# Designing an antibody Fv against a DUF1905 domain-containing protein

The target is a DUF1905 domain-containing protein from unclassified Armatimonadota.

Target sequence: MEIPFEAVAFEWRGPAPFLFARLPEEAAAQVRAVARELSYGWGCITCTVTVGDTTVKTSLMPKDGGYLVPLKVDLQRAENLTVDSVVVGTVRLGSG

Starting Fv, with heavy (HC) and light (LC) chains each numbered sequentially: VH: QVQLVQSGAEVKKPGSSVKVSCKASGGSFSKYPISWVRQAPGQGLEWMGGIMLDLGFINYAQKFQGRVTITADESTSTAYMELSSLRSEDTAVYYCARHYMGGGEINGMDIWGQGTMVTVSS VL: DIQMTQSPSTLSASVGDRVTITCRASQSIIDHLAWYQQKPGKAPKLLIYKASTLQSGVPSRFSGSGSGTEFTLTISSLQPDDFATYYCQQYLELPDTFGGGTKVEIK

This is the structural model for those sequences.
């Protein structure tokens, strides 16, 4: 299952800087439709995210009725992502 | 063997804040979800929030949203929970607990701290 | 939020009795349910996770069953060490939520 998205990167303010993108509602709705079957706990869902030429494995994380995509350091470096970057990508769920 | 050791008991006035620490010894905790659970005297267990440090994921129960802050310091293997704007109803034992991660899934809390009594009185 | 309703709230039993505690979820949690034992002044102890998997070191007289919305903890033959309060907890979706507890008392 492949879900395209576009979102603005923002920073989480914890003990280490993390970058996230919030799935827009249309994409979040597609995730919600399959979340109960695919969650490994806490509503989290294993996925791969592709931005530009870079694909990484991560987890979709539920937040405020939607989902966050962690933008890990490897992805940030490869695609030059910083706070306020416009992220255009694809999330892939469920291996079959 | 992993142990979770919490900071000592605290007595607080209404309106103040408390910050409870939870140090993991004998292993890494950054790969495991850590939850904070409280228990008022004679009452049941109440989940406050949790953190998965490796993913940068933090979530709070709605009841505590805006008053609770959960953080962690990987270099010291220590998690923290800070509860602000304390009221008498916040008098409770506060526990940290690590979730078991069997088969790549989040499971129950298999390791618990000893608990930290926080008393809020005027 | 997923509400967990636990019954009974208090149960009186004798050593050797078969004890059954039930836990009901307000919506399906599949099998993402844990059972804990707690004695006064101590932290909870994990007994069962994934509805029916016994935690390492827990006596085989404890068992769990159920899926979806209805779950049961059974103690096949109650021992003196088993007088405690028992909690169920779901961890499928945040926030994690606990049942109200069942206190097992000596008759």
């Amino acid at each position: 299952m492949e879900i395209p998205f576009e979102a603005v990167a923002f920073e989480w303010r914890g003990p280490a800087p993390f970058l996230f993108a919030r799935l827009p509602e249309e994409a979040a709705a597609q995730v919600r439709a399959v979340a109960r079957e695919l969650s490994y706990g806490w509503g989290c869902i294993t996925c791969t995210v592709t931005v530009g030429d870079t694909t990484v494995k991560t987890s979709l994380m539920p937040k405020d009725g939607g989902y966050l995509v962690p933008l890990k350091v490897d992805l940030q470096r490869a695609e030059n992502l910083t706070v306020d970057s416009v992220v255009v990508g694809t999330v892939r769920l469920g291996s079959g | 063997q992993v142990q979770l050791v919490q900071s000592g008991a605290e007595v607080k006035k209404p309106g103040s804040s408390v910050k409870v620490s939870c140090k993991a010894s004998g292993g890494s905790f950054s790969k495991y979800p850590i939850s904070w659970v409280r228990q008022a005297p004679g009452q049941g267990l109440e989940w406050m929030g949790g953190i998965m440090l490796d993913l940068g994921f933090i979530n709070y129960a709605q009841k505590f949203q805006g008053r609770v802050t959960i953080t962690a310091d990987e270099s010291t293997s220590t998690a923290y929970m800070e509860l602000s704007s304390l009221r008498s109803e916040d008098t409770a034992v506060y526990y940290c607990a690590r979730h078991y991660m069997g088969g790549g899934e989040i499971n129950g809390m298999d390791i618990w701290g000893q608990g930290t009594m926080v008393t809020v009185s005027s | 939020d997923i509400q967990m309703t636990q019954s009974p709230s208090t149960l009186s039993a004798s050593v050797g009795d078969r004890v059954t505690i039930t836990c009901r979820a307000s919506q399906s949690i599949i099998d993402h349910l844990a059972w804990y034992q707690q004695k006064p002044g101590k932290a909870p102890k994990l007994l069962i996770y994934k509805a029916s998997t016994l935690q390492s070191g827990v006596p085989s007289r404890f068992s769990g069953s159920g899926s979806g919305t209805e779950f049961t903890l059974t103690i096949s033959s109650l021992q003196p060490d088993d007088f405690a309060t028992y909690y169920c907890q779901q961890y499928l979706e945040l926030p994690d939520t606990f049942g109200g507890g069942t206190k097992v008392e000596i008759k």

All structures and binding effects here are model predictions, so experiments might show something different.

## Trial 1

Is the variant with I to F at HC position 58 and H to T at LC position 32 predicted to be the better binder?

No, it is predicted to be worse. HC I58 originally rests against target W12, while LC H32 grazes target S39, Y40 and G41. The variant cannot be placed reliably, so contacts offer no explanation. The starting sequence remains the working design.

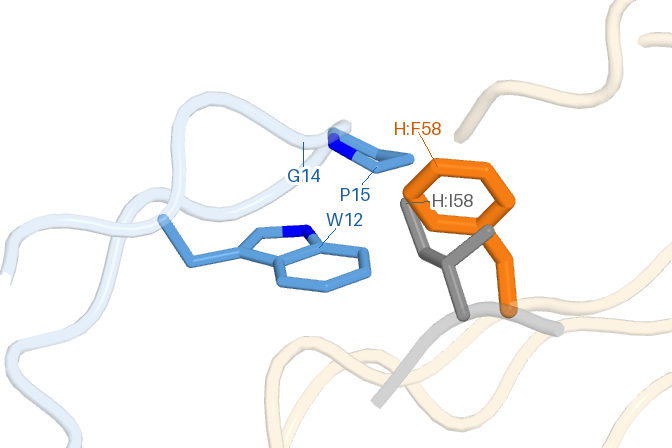
I to F at HC position 58 near target W12, G14 and P15, with the old side chain gray, the new one orange and target residues blue. Only one of the repeated predictions is pictured each time, with dashes for its possible hydrogen bonds; only those that persist from model to model count as bonds in the text.

## Trial 2

Does swapping G to S at HC position 56 and S to G at LC position 28 gain or lose affinity?

It loses a great deal of predicted affinity. HC G56 lies at the edge of target W12, F18 and F20, and LC S28 has a backbone hydrogen bond with target R36. Moving glycines may alter loop shapes, but no dependable pose supports that inference.

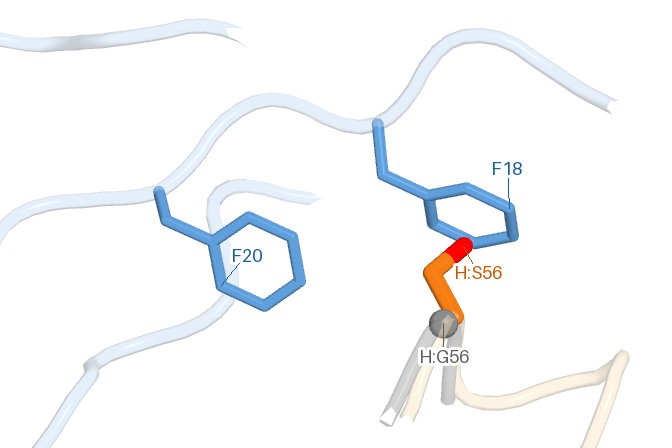
G to S at HC position 56, overlaid on the earlier pose beside target F18 and F20.

## Trial 3

Do M to W at HC position 52 and E to L at LC position 93 make the binder stick better?

Yes, predicted binding improves, and this becomes the working design. HC M52 only brushes target W42, whereas tryptophan leans against target Y40, a plausible aromatic pairing. LC position 93 gives up a salt bridge with target R36 for light contact around it.

Elsewhere, HC W47 meets target W42, the HC I58 backbone hydrogen-bonds to target K63, and HC N59 bonds to the target P62 backbone. These gains may outweigh the salt bridge, though neither swap can be credited alone.

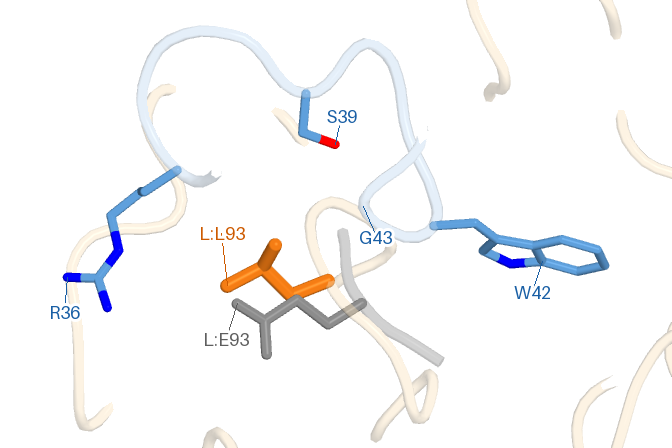
E to L at LC position 93, with target R36, S39, W42 and G43.

## Trial 4

Is there any binding benefit from G to M at HC position 56 with S to E at LC position 28?

None; the pair is a predicted liability. Methionine reaches target W12, G14 and P15, and glutamate turns a faint contact with target R36 into packing and a backbone hydrogen bond. However, HC W47 loses target W42, suggesting that gains at the rim come at the center's expense.

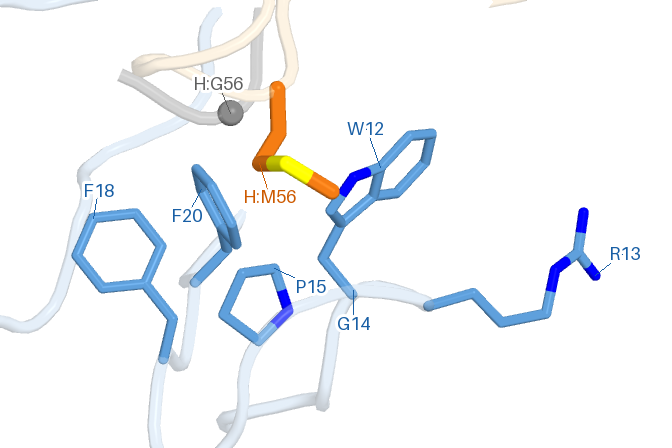
G to M at HC position 56, with target W12, G14, P15 and their neighbors.

## Trial 5

Are D to A at HC position 54 and F to N at HC position 57 deleterious together?

Yes, they are predicted to be, and the pose changes. HC F57 covers target W42, C44, M61 and P62, while asparagine retains only W42, adding a hydrogen bond to its backbone. HC position 54 moves from skimming target F18 to contacting W12 and bonding through its backbone to K63. A small polar group probably replaces the broad hydrophobic ring poorly.

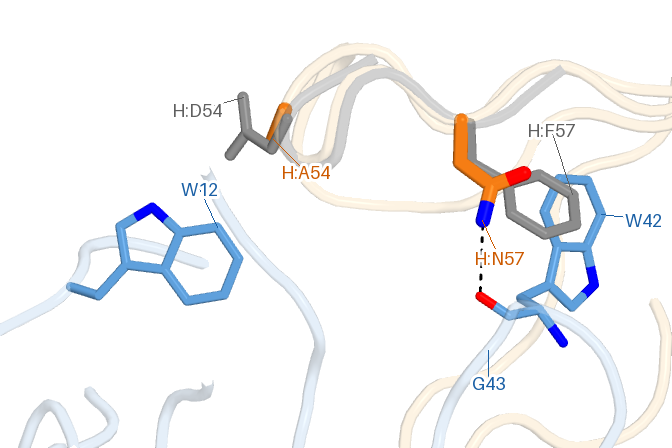
F to N at HC position 57 and D to A at HC position 54 near target W12, W42 and G43, with the old binder overlaid on the new pose.

## Trial 6

Is the variant with L to D at HC position 53 and I to Y at HC position 58 worse than the working design?

Yes, its predicted binding is far worse. HC L53 sits against target P15, and HC I58 against W12 and P15. No trustworthy pose emerges, but charge may suit this nonpolar patch badly. Both aromatic replacements of HC I58 also belong to losing pairs.

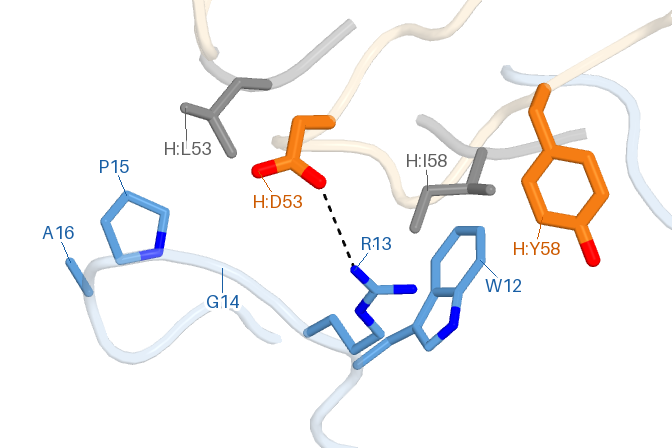
I to Y at HC position 58 and L to D at HC position 53, beside target W12 through A16.

## Trial 7

Is G to R at HC position 56, alone, predicted to give the better binder?

No, it is predicted to be worse. Where glycine makes only glancing contact, arginine lies along target W12, A16, F18 and F20 and hydrogen-bonds to the A16 backbone. Yet HC W47 again loses target W42. That loss, or the cost of partly burying a charge, may outweigh the added contact.

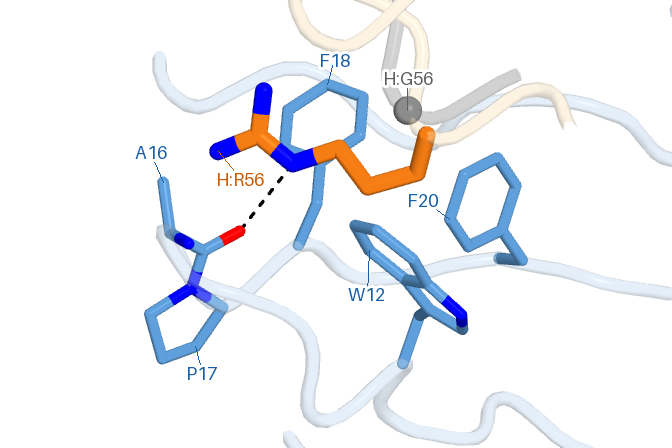
G to R at HC position 56, with target W12, A16, P17, F18 and F20.

## Trial 8

Does swapping G to I at HC position 104 and S to W at LC position 28 gain or lose affinity?

Predicted affinity falls sharply. The original residues just reach target Y40 and R36, respectively. Added bulk could crowd either site, and CDR-H3 may need glycine's flexibility, but the modelled complex is too uncertain to tell.

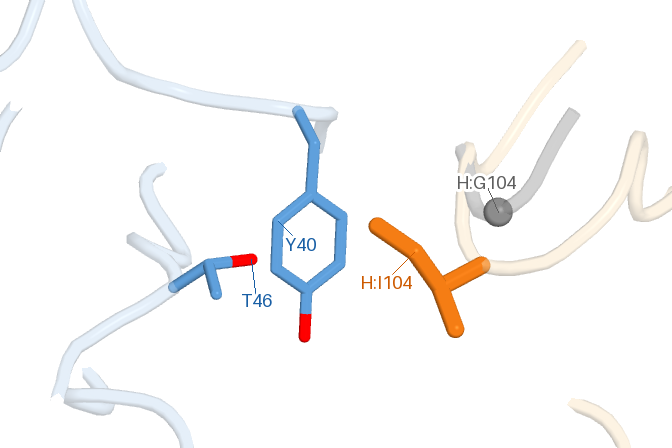
G to I at HC position 104, overlaid on the earlier pose near target Y40 and T46.

## Trial 9

Do I to W at HC position 34 and Y to N at LC position 91 make the binder stick better?

Yes, modelled binding improves, and the working design takes both swaps. HC position 34 stays marginal to target W42, and LC position 91 keeps its backbone-to-backbone hydrogen bond with that residue. Contact with target P62 passes from HC F57 to LC L94. These small shifts do not clearly explain the gain, which may come from how the loops are supported.

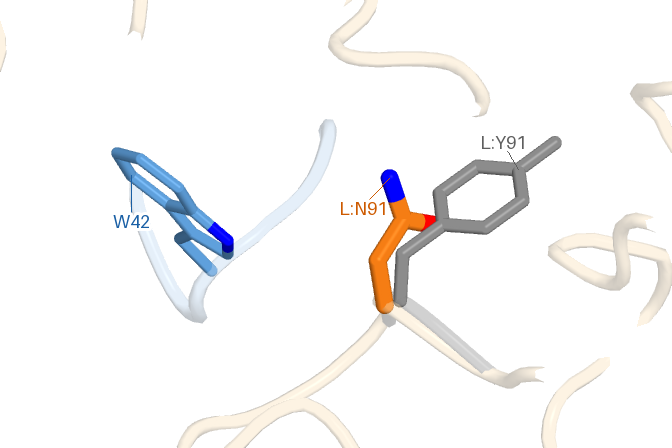
Y to N at LC position 91, beside target W42.

## Trial 10

Is there any benefit from S to Y at HC position 35 with L to P at HC position 53?

None; the predicted penalty is large, and the binder has no reliable placement. HC S35 borders target W42, where tyrosine might crowd the indole ring. Proline might distort CDR-H2 where HC L53 meets target P15. Either could be responsible.

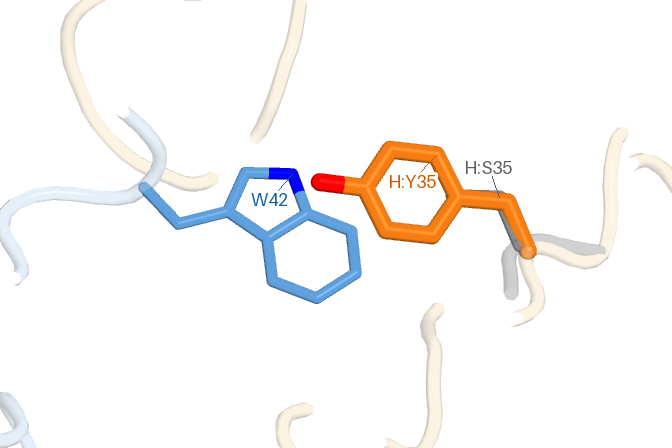
S to Y at HC position 35, overlaid on the earlier pose next to target W42.

## Trial 11

Are G to L at HC position 56 and I to V at HC position 106 deleterious together?

No, they are predicted to be about neutral, and the working design stays. Leucine settles against target F10, W12, F20 and L68, so this position can apparently accommodate a hydrophobic side chain. Valine preserves isoleucine's contacts with target Y40, G41 and W42, including the backbone bond to Y40. HC S30, W52 and L53 gain contacts while LC L94 loses target P62, so the effects may cancel.

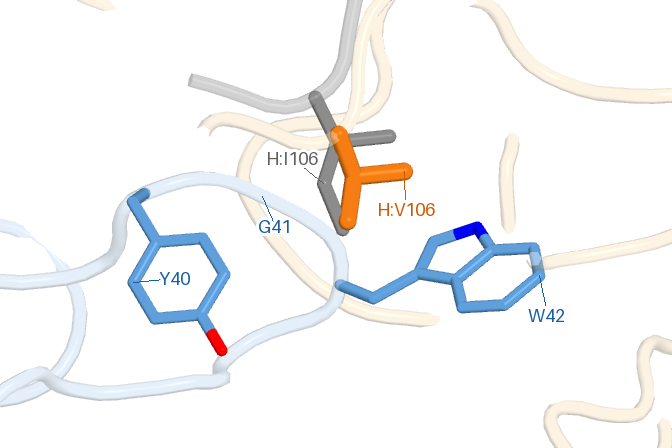
I to V at HC position 106, with target Y40, G41 and W42.

## Trial 12

Is the variant with E to R at HC position 105 worse than the working design?

No, it is predicted to bind better, and this single swap is carried forward. Both side chains lie against target Y40, so contacts alone do not explain the gain. One reasonable inference is that an electron-rich aromatic ring prefers arginine's positive charge to glutamate's negative one.

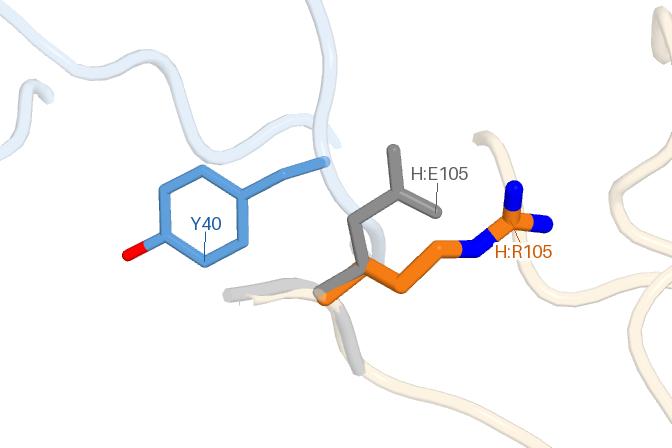
E to R at HC position 105, beside target Y40.

## Trial 13

Is the variant with N to K at HC position 59 and H to V at HC position 99 predicted to be the better binder?

No, it is predicted to be far worse. HC N59 hydrogen-bonds to the target P62 backbone, and HC H99 flanks target W42. Lysine may miss that bond and valine may leave a gap, although no credible pose is available to check.

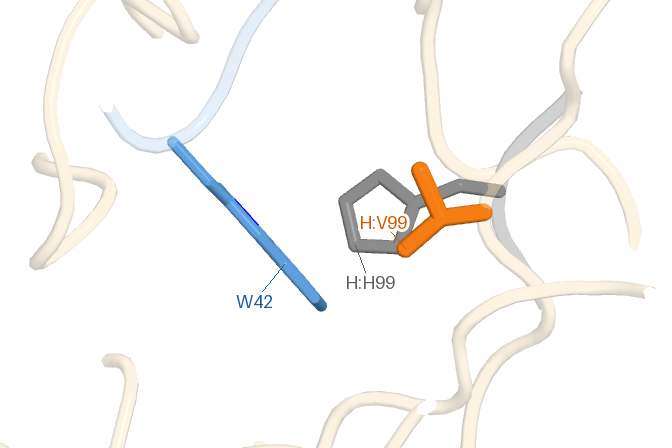
H to V at HC position 99, overlaid on the earlier pose beside target W42.

## Trial 14

Does P to N at HC position 33 gain or lose affinity?

It loses predicted affinity. Asparagine still touches target W42, and HC I51 and W52 gain contacts. But HC F57 loses target C44, HC R105 loses target Y40, and the backbone bond between HC I106 and target Y40 disappears. Proline's rigid ring probably helps keep the neighboring loops aligned.

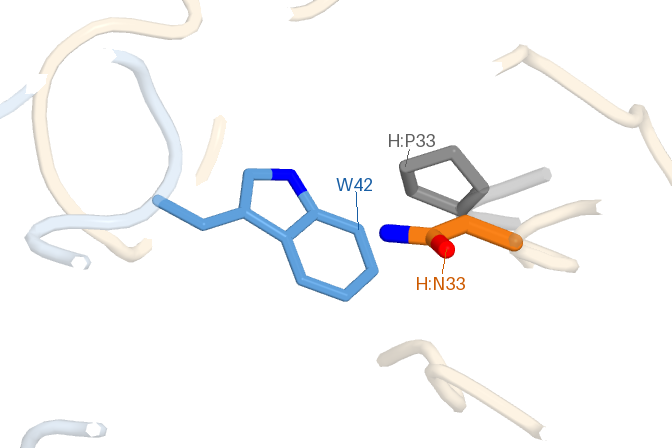
P to N at HC position 33, next to target W42.

## Trial 15

Do W to I at HC position 34 and N to K at LC position 91 make the binder stick better?

No, predicted binding worsens. HC position 34 still only skims target W42, and LC position 91 keeps its backbone bond there. LC D96 gains packing against target W42, but HC R105 leaves target Y40. That loss may matter, though it cannot be assigned to either swap.

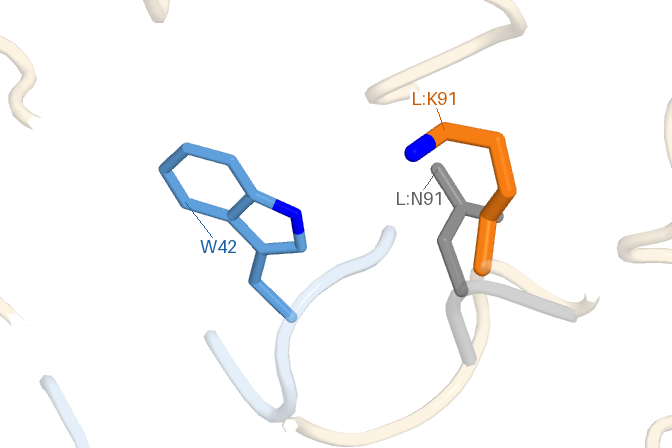
N to K at LC position 91, beside target W42.

## Trial 16

Is there any benefit from D to L at HC position 54 with N to Y at LC position 91?

None; they are a large predicted liability. HC position 54 remains marginal to target F18, and LC position 91 retains its backbone bond to target W42. HC F57 regains target P62 and LC L93 presses against target R36, but HC R105 again loses target Y40. These modest changes do not account for so large a drop.

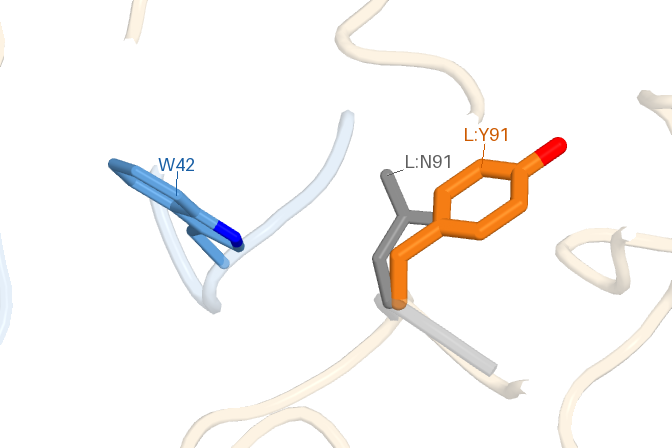
N to Y at LC position 91, beside target W42.

## The final design

The best design comes from trial 12 and is predicted to bind far better than the start, with a confidently modelled interface. It carries HC W34, W52 and R105, and LC N91 and L93.

Final sequence: VH: QVQLVQSGAEVKKPGSSVKVSCKASGGSFSKYPWSWVRQAPGQGLEWMGGIWLDLGFINYAQKFQGRVTITADESTSTAYMELSSLRSEDTAVYYCARHYMGGGRINGMDIWGQGTMVTVSS VL: DIQMTQSPSTLSASVGDRVTITCRASQSIIDHLAWYQQKPGKAPKLLIYKASTLQSGVPSRFSGSGSGTEFTLTISSLQPDDFATYYCQQNLLLPDTFGGGTKVEIK

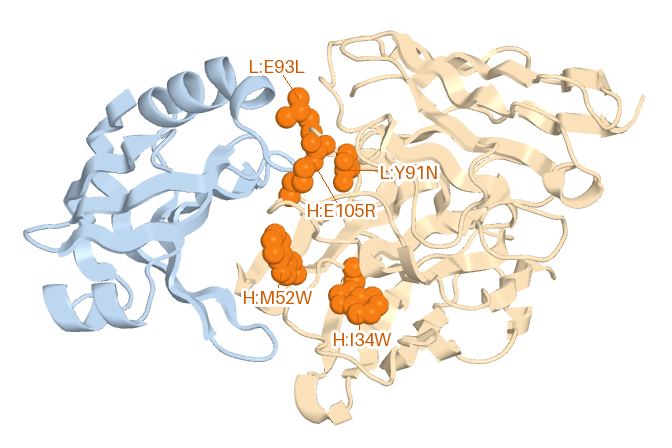
The final complex, with the target pale blue, the binder pale orange and side chains that differ from the start as orange spheres.

## What the predictions favor

The predictions favor enclosing target W42 with rings and hydrophobic side chains: HC P33, W47, F57, H99 and I106, and LC L94. LC D96 adds a hydrogen bond, and the backbones of LC N91 and L92 pair with the same target loop. HC W34 and LC N91 are favored together, with their separate contributions unresolved.

Target Y40 suits aromatic neighbors, HC W52 and LC H32, plus arginine rather than glutamate at HC position 105 and a backbone bond from HC I106. Nonpolar HC L53, L55, F57 and I58 cover target W12, P15, C44 and M61, while HC N59 supplies an amide for the target P62 backbone. Target R36 is served by hydrogen bonds from LC Q27 and S28, with no apparent need for a salt bridge.

The predictions argue against arginine at HC position 56 and asparagine at HC position 33. Paired swaps suggest, less firmly, avoiding polar replacements for HC L53 or F57, aromatics at HC position 58, and bulk at HC positions 35 and 104. Above all, avoid adding peripheral contacts at the cost of the hold on target Y40 and W42.